Biochemist: The target is a carrier domain-containing protein from Actinomycetes.

Target sequence: MTTLVSADSIRDELRTHLAAILYCEIEEIDDDATFAELGLDSVLGVELVSLLNTKYGLEEMLDTVYAHPTVNQLSTYVSSQVAALGATAK

Starting minibinder sequence: SNQVTIDFMKKVIGQMIEEMRAKGVKLSDLREFRSYRRNTLARLKKAEARGGEGVIDINRQTLDVLDDVIAILIKLLKENGIEPEPD

Structural biologist: All the structures and binding effects we discuss are computed, and none is measured.

Biochemist: Does N39→W strengthen the binder's hold on the target?

Structural biologist: No, predicted binding gets much weaker. N39, on the binder's second helix, hydrogen-bonds to target D41. With tryptophan there is no reliable model of the complex, so I can only infer that the bulky ring is a poor substitute for a small amide. The starting design remains the template, the best so far, on which each candidate is built.

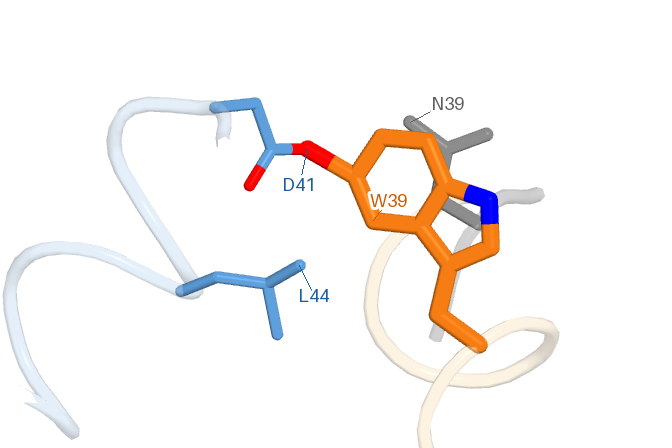
Binder N39→W beside target D41 and L44, with the old side chain gray, the new one orange and target residues blue. These views use one predicted model apiece and draw its polar contacts as dashes; the text follows the consensus of the predictions, so the two can differ.

Biochemist: What is the expected effect of Q15→G + M16→L + R43→K?

Structural biologist: It is expected to diminish binding sharply. In the template, first-helix Q15 and M16 graze target M61 and L62 respectively, while second-helix R43 forms a salt bridge with target D41 and rests against L44. The candidate has no dependable placement. Glycine may loosen the helix, or lysine may miss arginine's geometry, but the effects can't be separated.

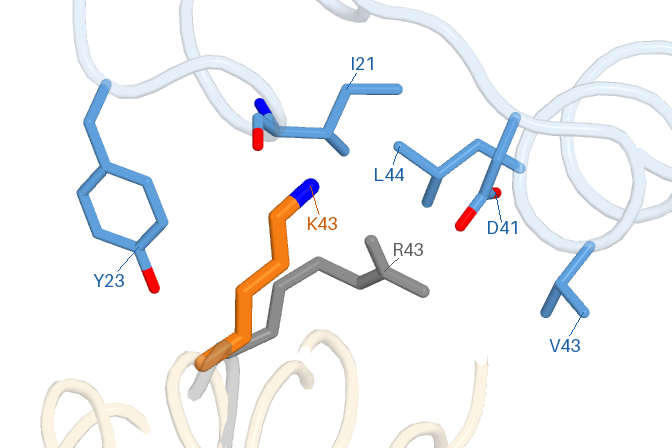
Binder R43→K, overlaid on the template's pose, near target I21, Y23, D41, V43 and L44.

Biochemist: I only have budget for candidates that improve binding. Does Y36→F qualify?

Structural biologist: It doesn't; modelled binding goes far down. Y36, on the binder's second helix, lies against target D41, S42 and V43 and hydrogen-bonds to S42. Phenylalanine keeps the ring and drops the hydroxyl, but without a credible complex I can't say why that costs this template so much.

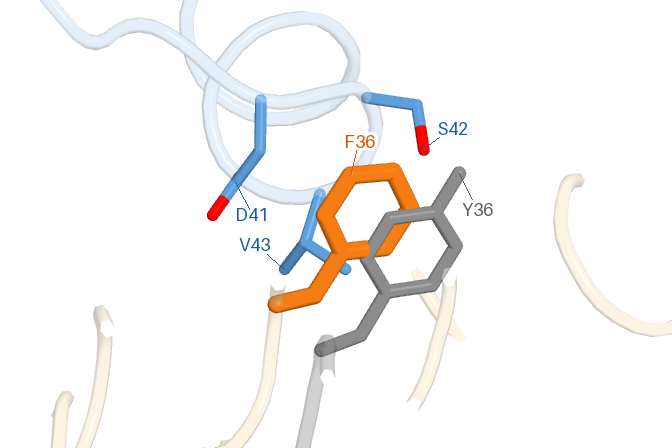
Binder Y36→F beside target D41, S42 and V43.

Biochemist: After V4→N, does the binder attach better than before?

Structural biologist: No, it is predicted to attach far less well. V4, early in the binder's first helix, only brushes target S50 and T54, and the candidate's placement is uncertain. Such light contacts don't explain the loss, though asparagine's low helix propensity may contribute.

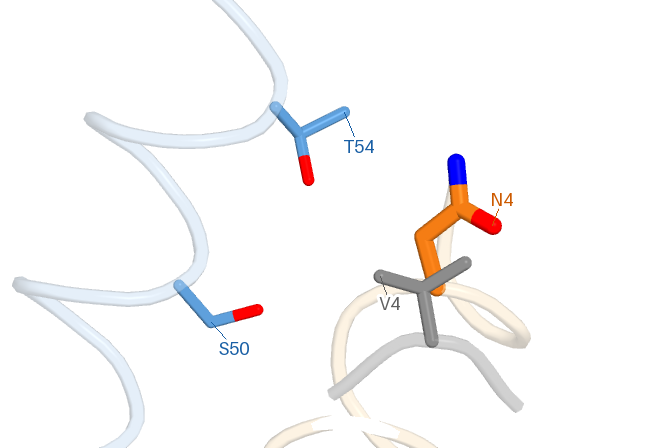
Binder V4→N near target S50 and T54.

Biochemist: Does F8→L + R34→K + D64→K strengthen the hold?

Structural biologist: No, computed binding gets weaker. F8, on the binder's first helix, nestles against target V46, V49, S50 and M61, a largely hydrophobic patch. Leucine no longer reaches V49, and binder M9 loses target V46. Binder positions 34 and 64, on the second and third helices, have no consistent target contact before or after.

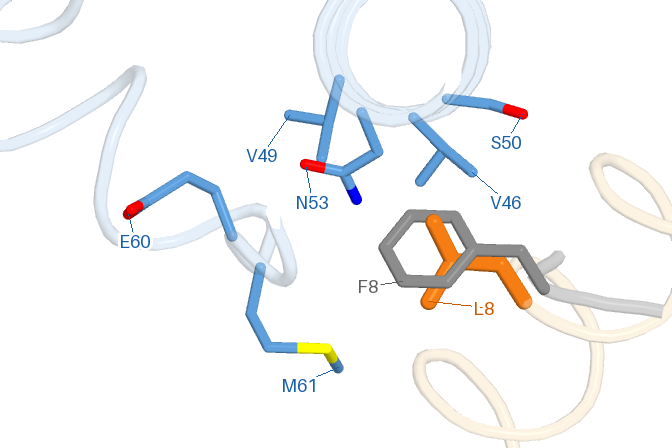
Binder F8→L among target V46, V49, S50, N53, E60 and M61.

Biochemist: For my report, what is the expected effect of F8→L alone?

Structural biologist: It is expected to diminish binding greatly, leaving no trustworthy bound arrangement. Leucine presumably covers that patch less fully than the broad aromatic ring. The contacts don't explain why it fares worse alone than with the two lysines.

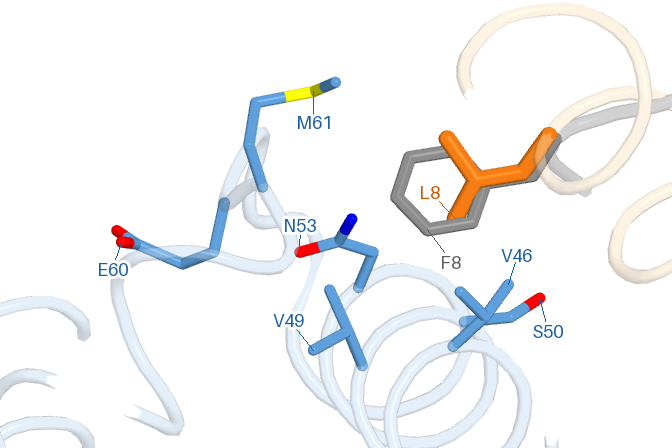
Binder F8→L, overlaid on the template's pose, among target V46, V49, S50, N53, E60 and M61.

Biochemist: Does F8→S qualify for my budget?

Structural biologist: It doesn't; predicted binding goes down. Of the ring's partners, serine keeps only target S50, and the binder shifts. Its T5 loses target E47 and S50, including a hydrogen bond to S50. Meanwhile binder V4 meets target T54, binder I13 meets target V46, and binder M9 gains a backbone hydrogen bond with target S50. These apparently fall short of making up for the ring.

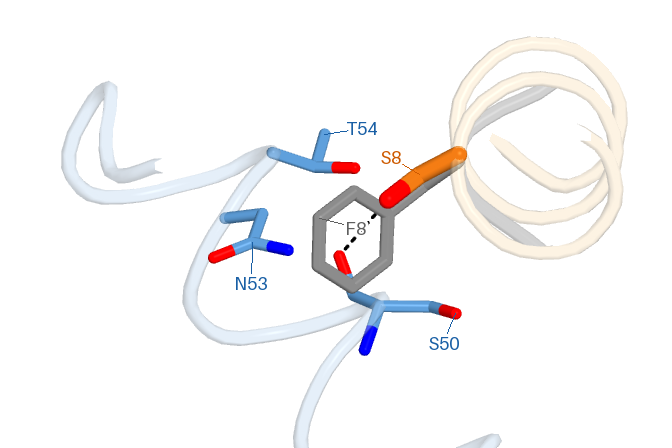
Binder F8→S near target S50, N53 and T54, with the old binder laid onto the new pose.

Biochemist: Does the binder attach better after M16→I?

Structural biologist: Yes, it attaches better in the prediction, and this becomes the template. Binder M16 skims target L62, whereas isoleucine has no lasting contact, and binder V12 loses its packing against target V46. The contacts don't account for the gain.

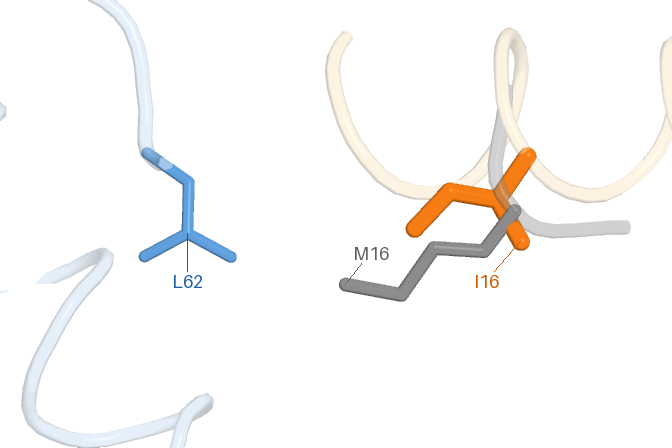
Binder M16→I near target L62.

Biochemist: Does M9→Y tighten the binder's grip?

Structural biologist: No, predicted binding gets much weaker. M9, on the binder's first helix, leans on target V46, and with tyrosine no convincing complex emerges. A flexible, nonpolar chain probably fits where a rigid ring with a polar tip cannot.

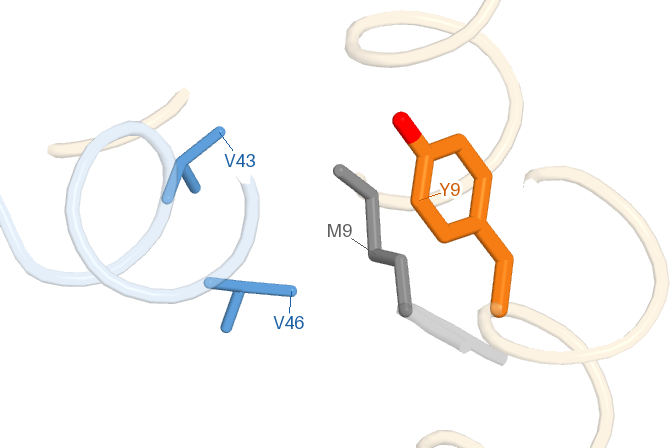
Binder M9→Y, overlaid on the template's pose, beside target V43 and V46.

Biochemist: In short, what should I expect from Y36→H?

Structural biologist: It is expected to diminish binding. Histidine retains the hydrogen bond to target S42 and the packing against V43, but gives up tyrosine's packing against D41 and S42. That suggests a hydrogen bond can't compensate for a smaller, more polar ring.

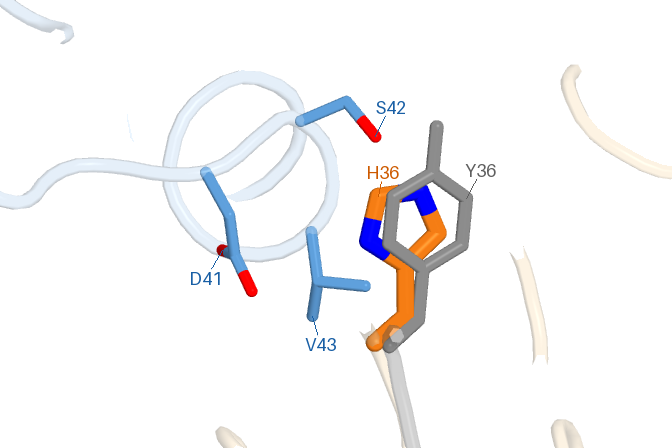
Binder Y36→H beside target D41, S42 and V43.

Biochemist: Does G52→D earn a place in my budget?

Structural biologist: It does; computed binding goes up, and the replacement joins the template. Position 52 lies in a binder loop, and both glycine and aspartate only graze target Y23. Elsewhere, binder V12 gains packing against target L62. A carboxylate could suit the tyrosine's hydroxyl, but this model shows no such bond, so the cause is uncertain.

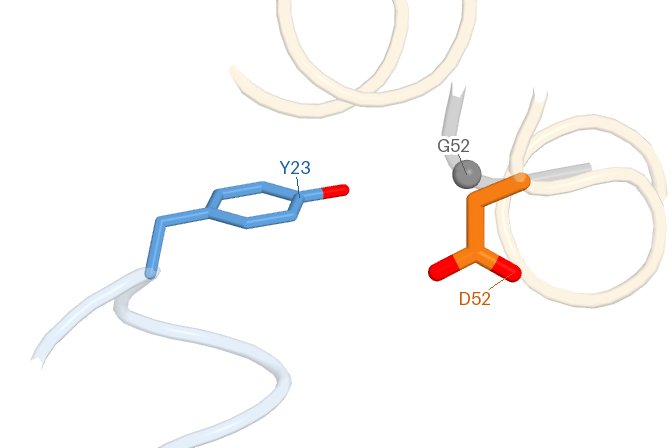
Binder G52→D near target Y23.

Biochemist: After K46→M, does the binder attach better?

Structural biologist: No, it is predicted to attach far less well. K46, on the binder's second helix, lies against target Y23, while the methionine candidate can't be placed reliably. Methionine offers a similarly long chain, so the missing positive charge may be what matters.

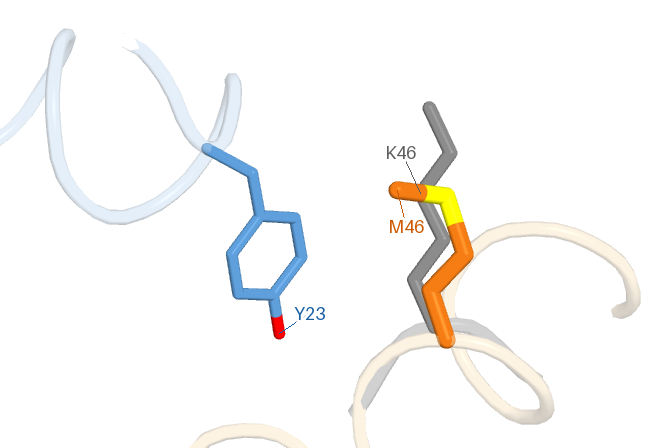
Binder K46→M, overlaid on the template's pose, beside target Y23.

Biochemist: Does V55→Q strengthen the hold?

Structural biologist: Yes, it strengthens modelled binding and is carried forward. V55, on the binder's third helix, just reaches target Y23. Glutamine brushes target I21 and E47 as well. A longer, polar side chain may suit this mix of nonpolar and charged neighbours, although the contacts are all faint.

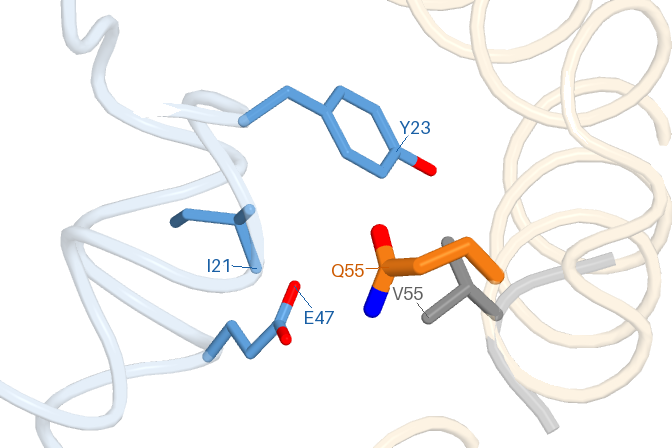
Binder V55→Q near target I21, Y23 and E47.

Biochemist: What is the expected effect of I13→F + I16→M + K23→R?

Structural biologist: It is expected to enhance binding, and all three enter the template, returning methionine to position 16. They sit on the binder's first helix, where none of the outgoing residues consistently meets the target. F13 now lightly touches target V43 and V46, while binder M16 and R23 have no stable contact. The ring may extend the hydrophobic surface, but no single replacement can take the credit.

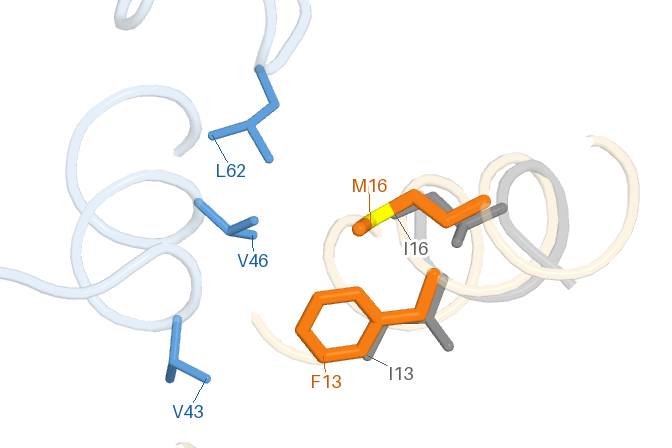
Binder I13→F + I16→M near target V43, V46 and L62.

Biochemist: Does N39→H qualify as an improvement?

Structural biologist: It doesn't; predicted binding falls steeply. The template's N39 hydrogen-bonds to target D41, and histidine yields no well-defined complex. Histidine can donate a hydrogen bond too, so I suspect its size or geometry is the obstacle.

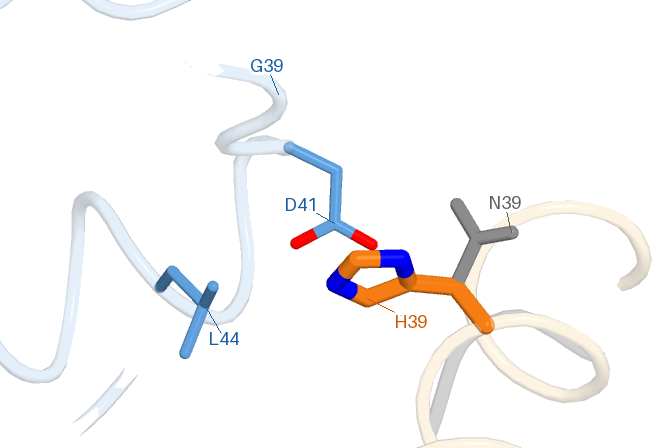
Binder N39→H, overlaid on the template's pose, near target G39, D41 and L44.

Biochemist: Does the binder attach better with N39→K?

Structural biologist: No, it attaches far less well in the prediction, again without a reliable placement. Lysine could in principle pair with target D41, yet it fares like tryptophan and histidine. The position seems to need asparagine's compact hydrogen-bonding group more than an opposite charge.

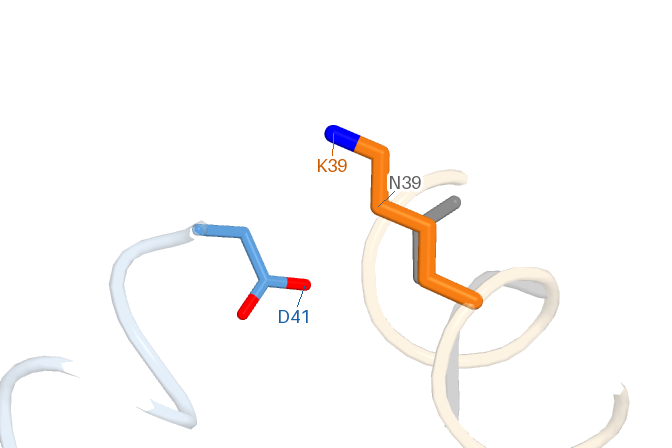
Binder N39→K, overlaid on the template's pose, beside target D41.

Biochemist: On the current template, does Y36→F strengthen the hold?

Structural biologist: No, predicted binding stays roughly where it was, so the template keeps tyrosine. Phenylalanine loses the hydrogen bond to target S42 but still sits against D41, S42 and V43. Since the same replacement is very costly in the starting design, the hydroxyl's value appears to depend on the rest of the binder.

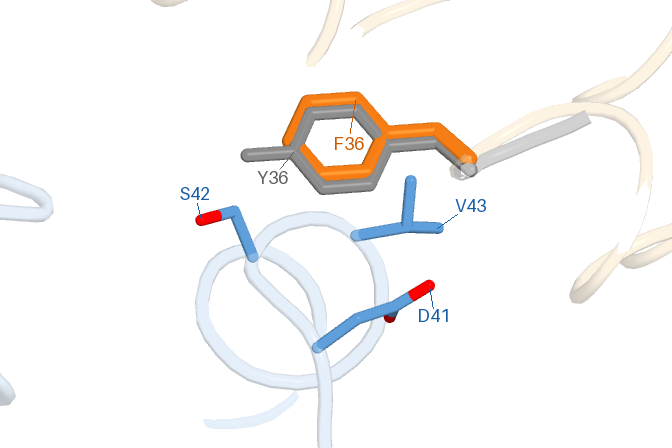
Binder Y36→F next to target D41, S42 and V43.

Biochemist: Which candidate is best overall?

Structural biologist: The current template, which differs from the start by I13→F + K23→R + G52→D + V55→Q and is predicted to bind far better. Its confidently modelled interface retains the starting design's main contacts, adds a hydrogen bond between binder D52 and target Y23, and sets binder L66 against target V43.

Its sequence: SNQVTIDFMKKVFGQMIEEMRARGVKLSDLREFRSYRRNTLARLKKAEARGDEGQIDINRQTLDVLDDVIAILIKLLKENGIEPEPD

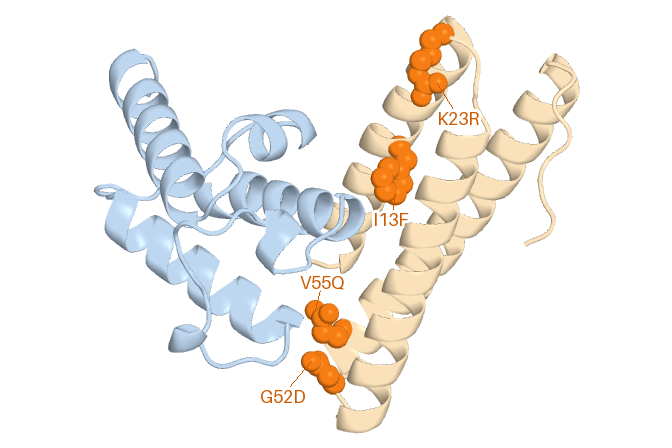
The whole final complex, with the target pale blue, the binder pale orange and side chains that differ from the start as orange spheres.

Biochemist: What does this target want from a binder?

Structural biologist: The predictions favor hydrophobic cover from the binder's first helix: aromatic F8 over target V46, V49 and M61, flexible M9 on target V46, and V12 on target V46 and L62. Beside them, binder T5 hydrogen-bonds to target S50.

On the second helix, they favor compact N39 and positively charged R43 at target D41, though R43 is never replaced alone. Binder position 36 does best with a six-membered aromatic ring over target D41 to V43, and tyrosine is the safer choice across templates. Around target Y23, they favor keeping binder K46 and R50, the latter untested, and adding aspartate at 52 and glutamine at 55.

In the binder, they argue against shrinking F8, putting tyrosine at 9 or histidine at 36, enlarging N39, or trading K46 for methionine. The predicted gains come from positions with little or no initial target contact, though V4→N shows that even those can be sensitive.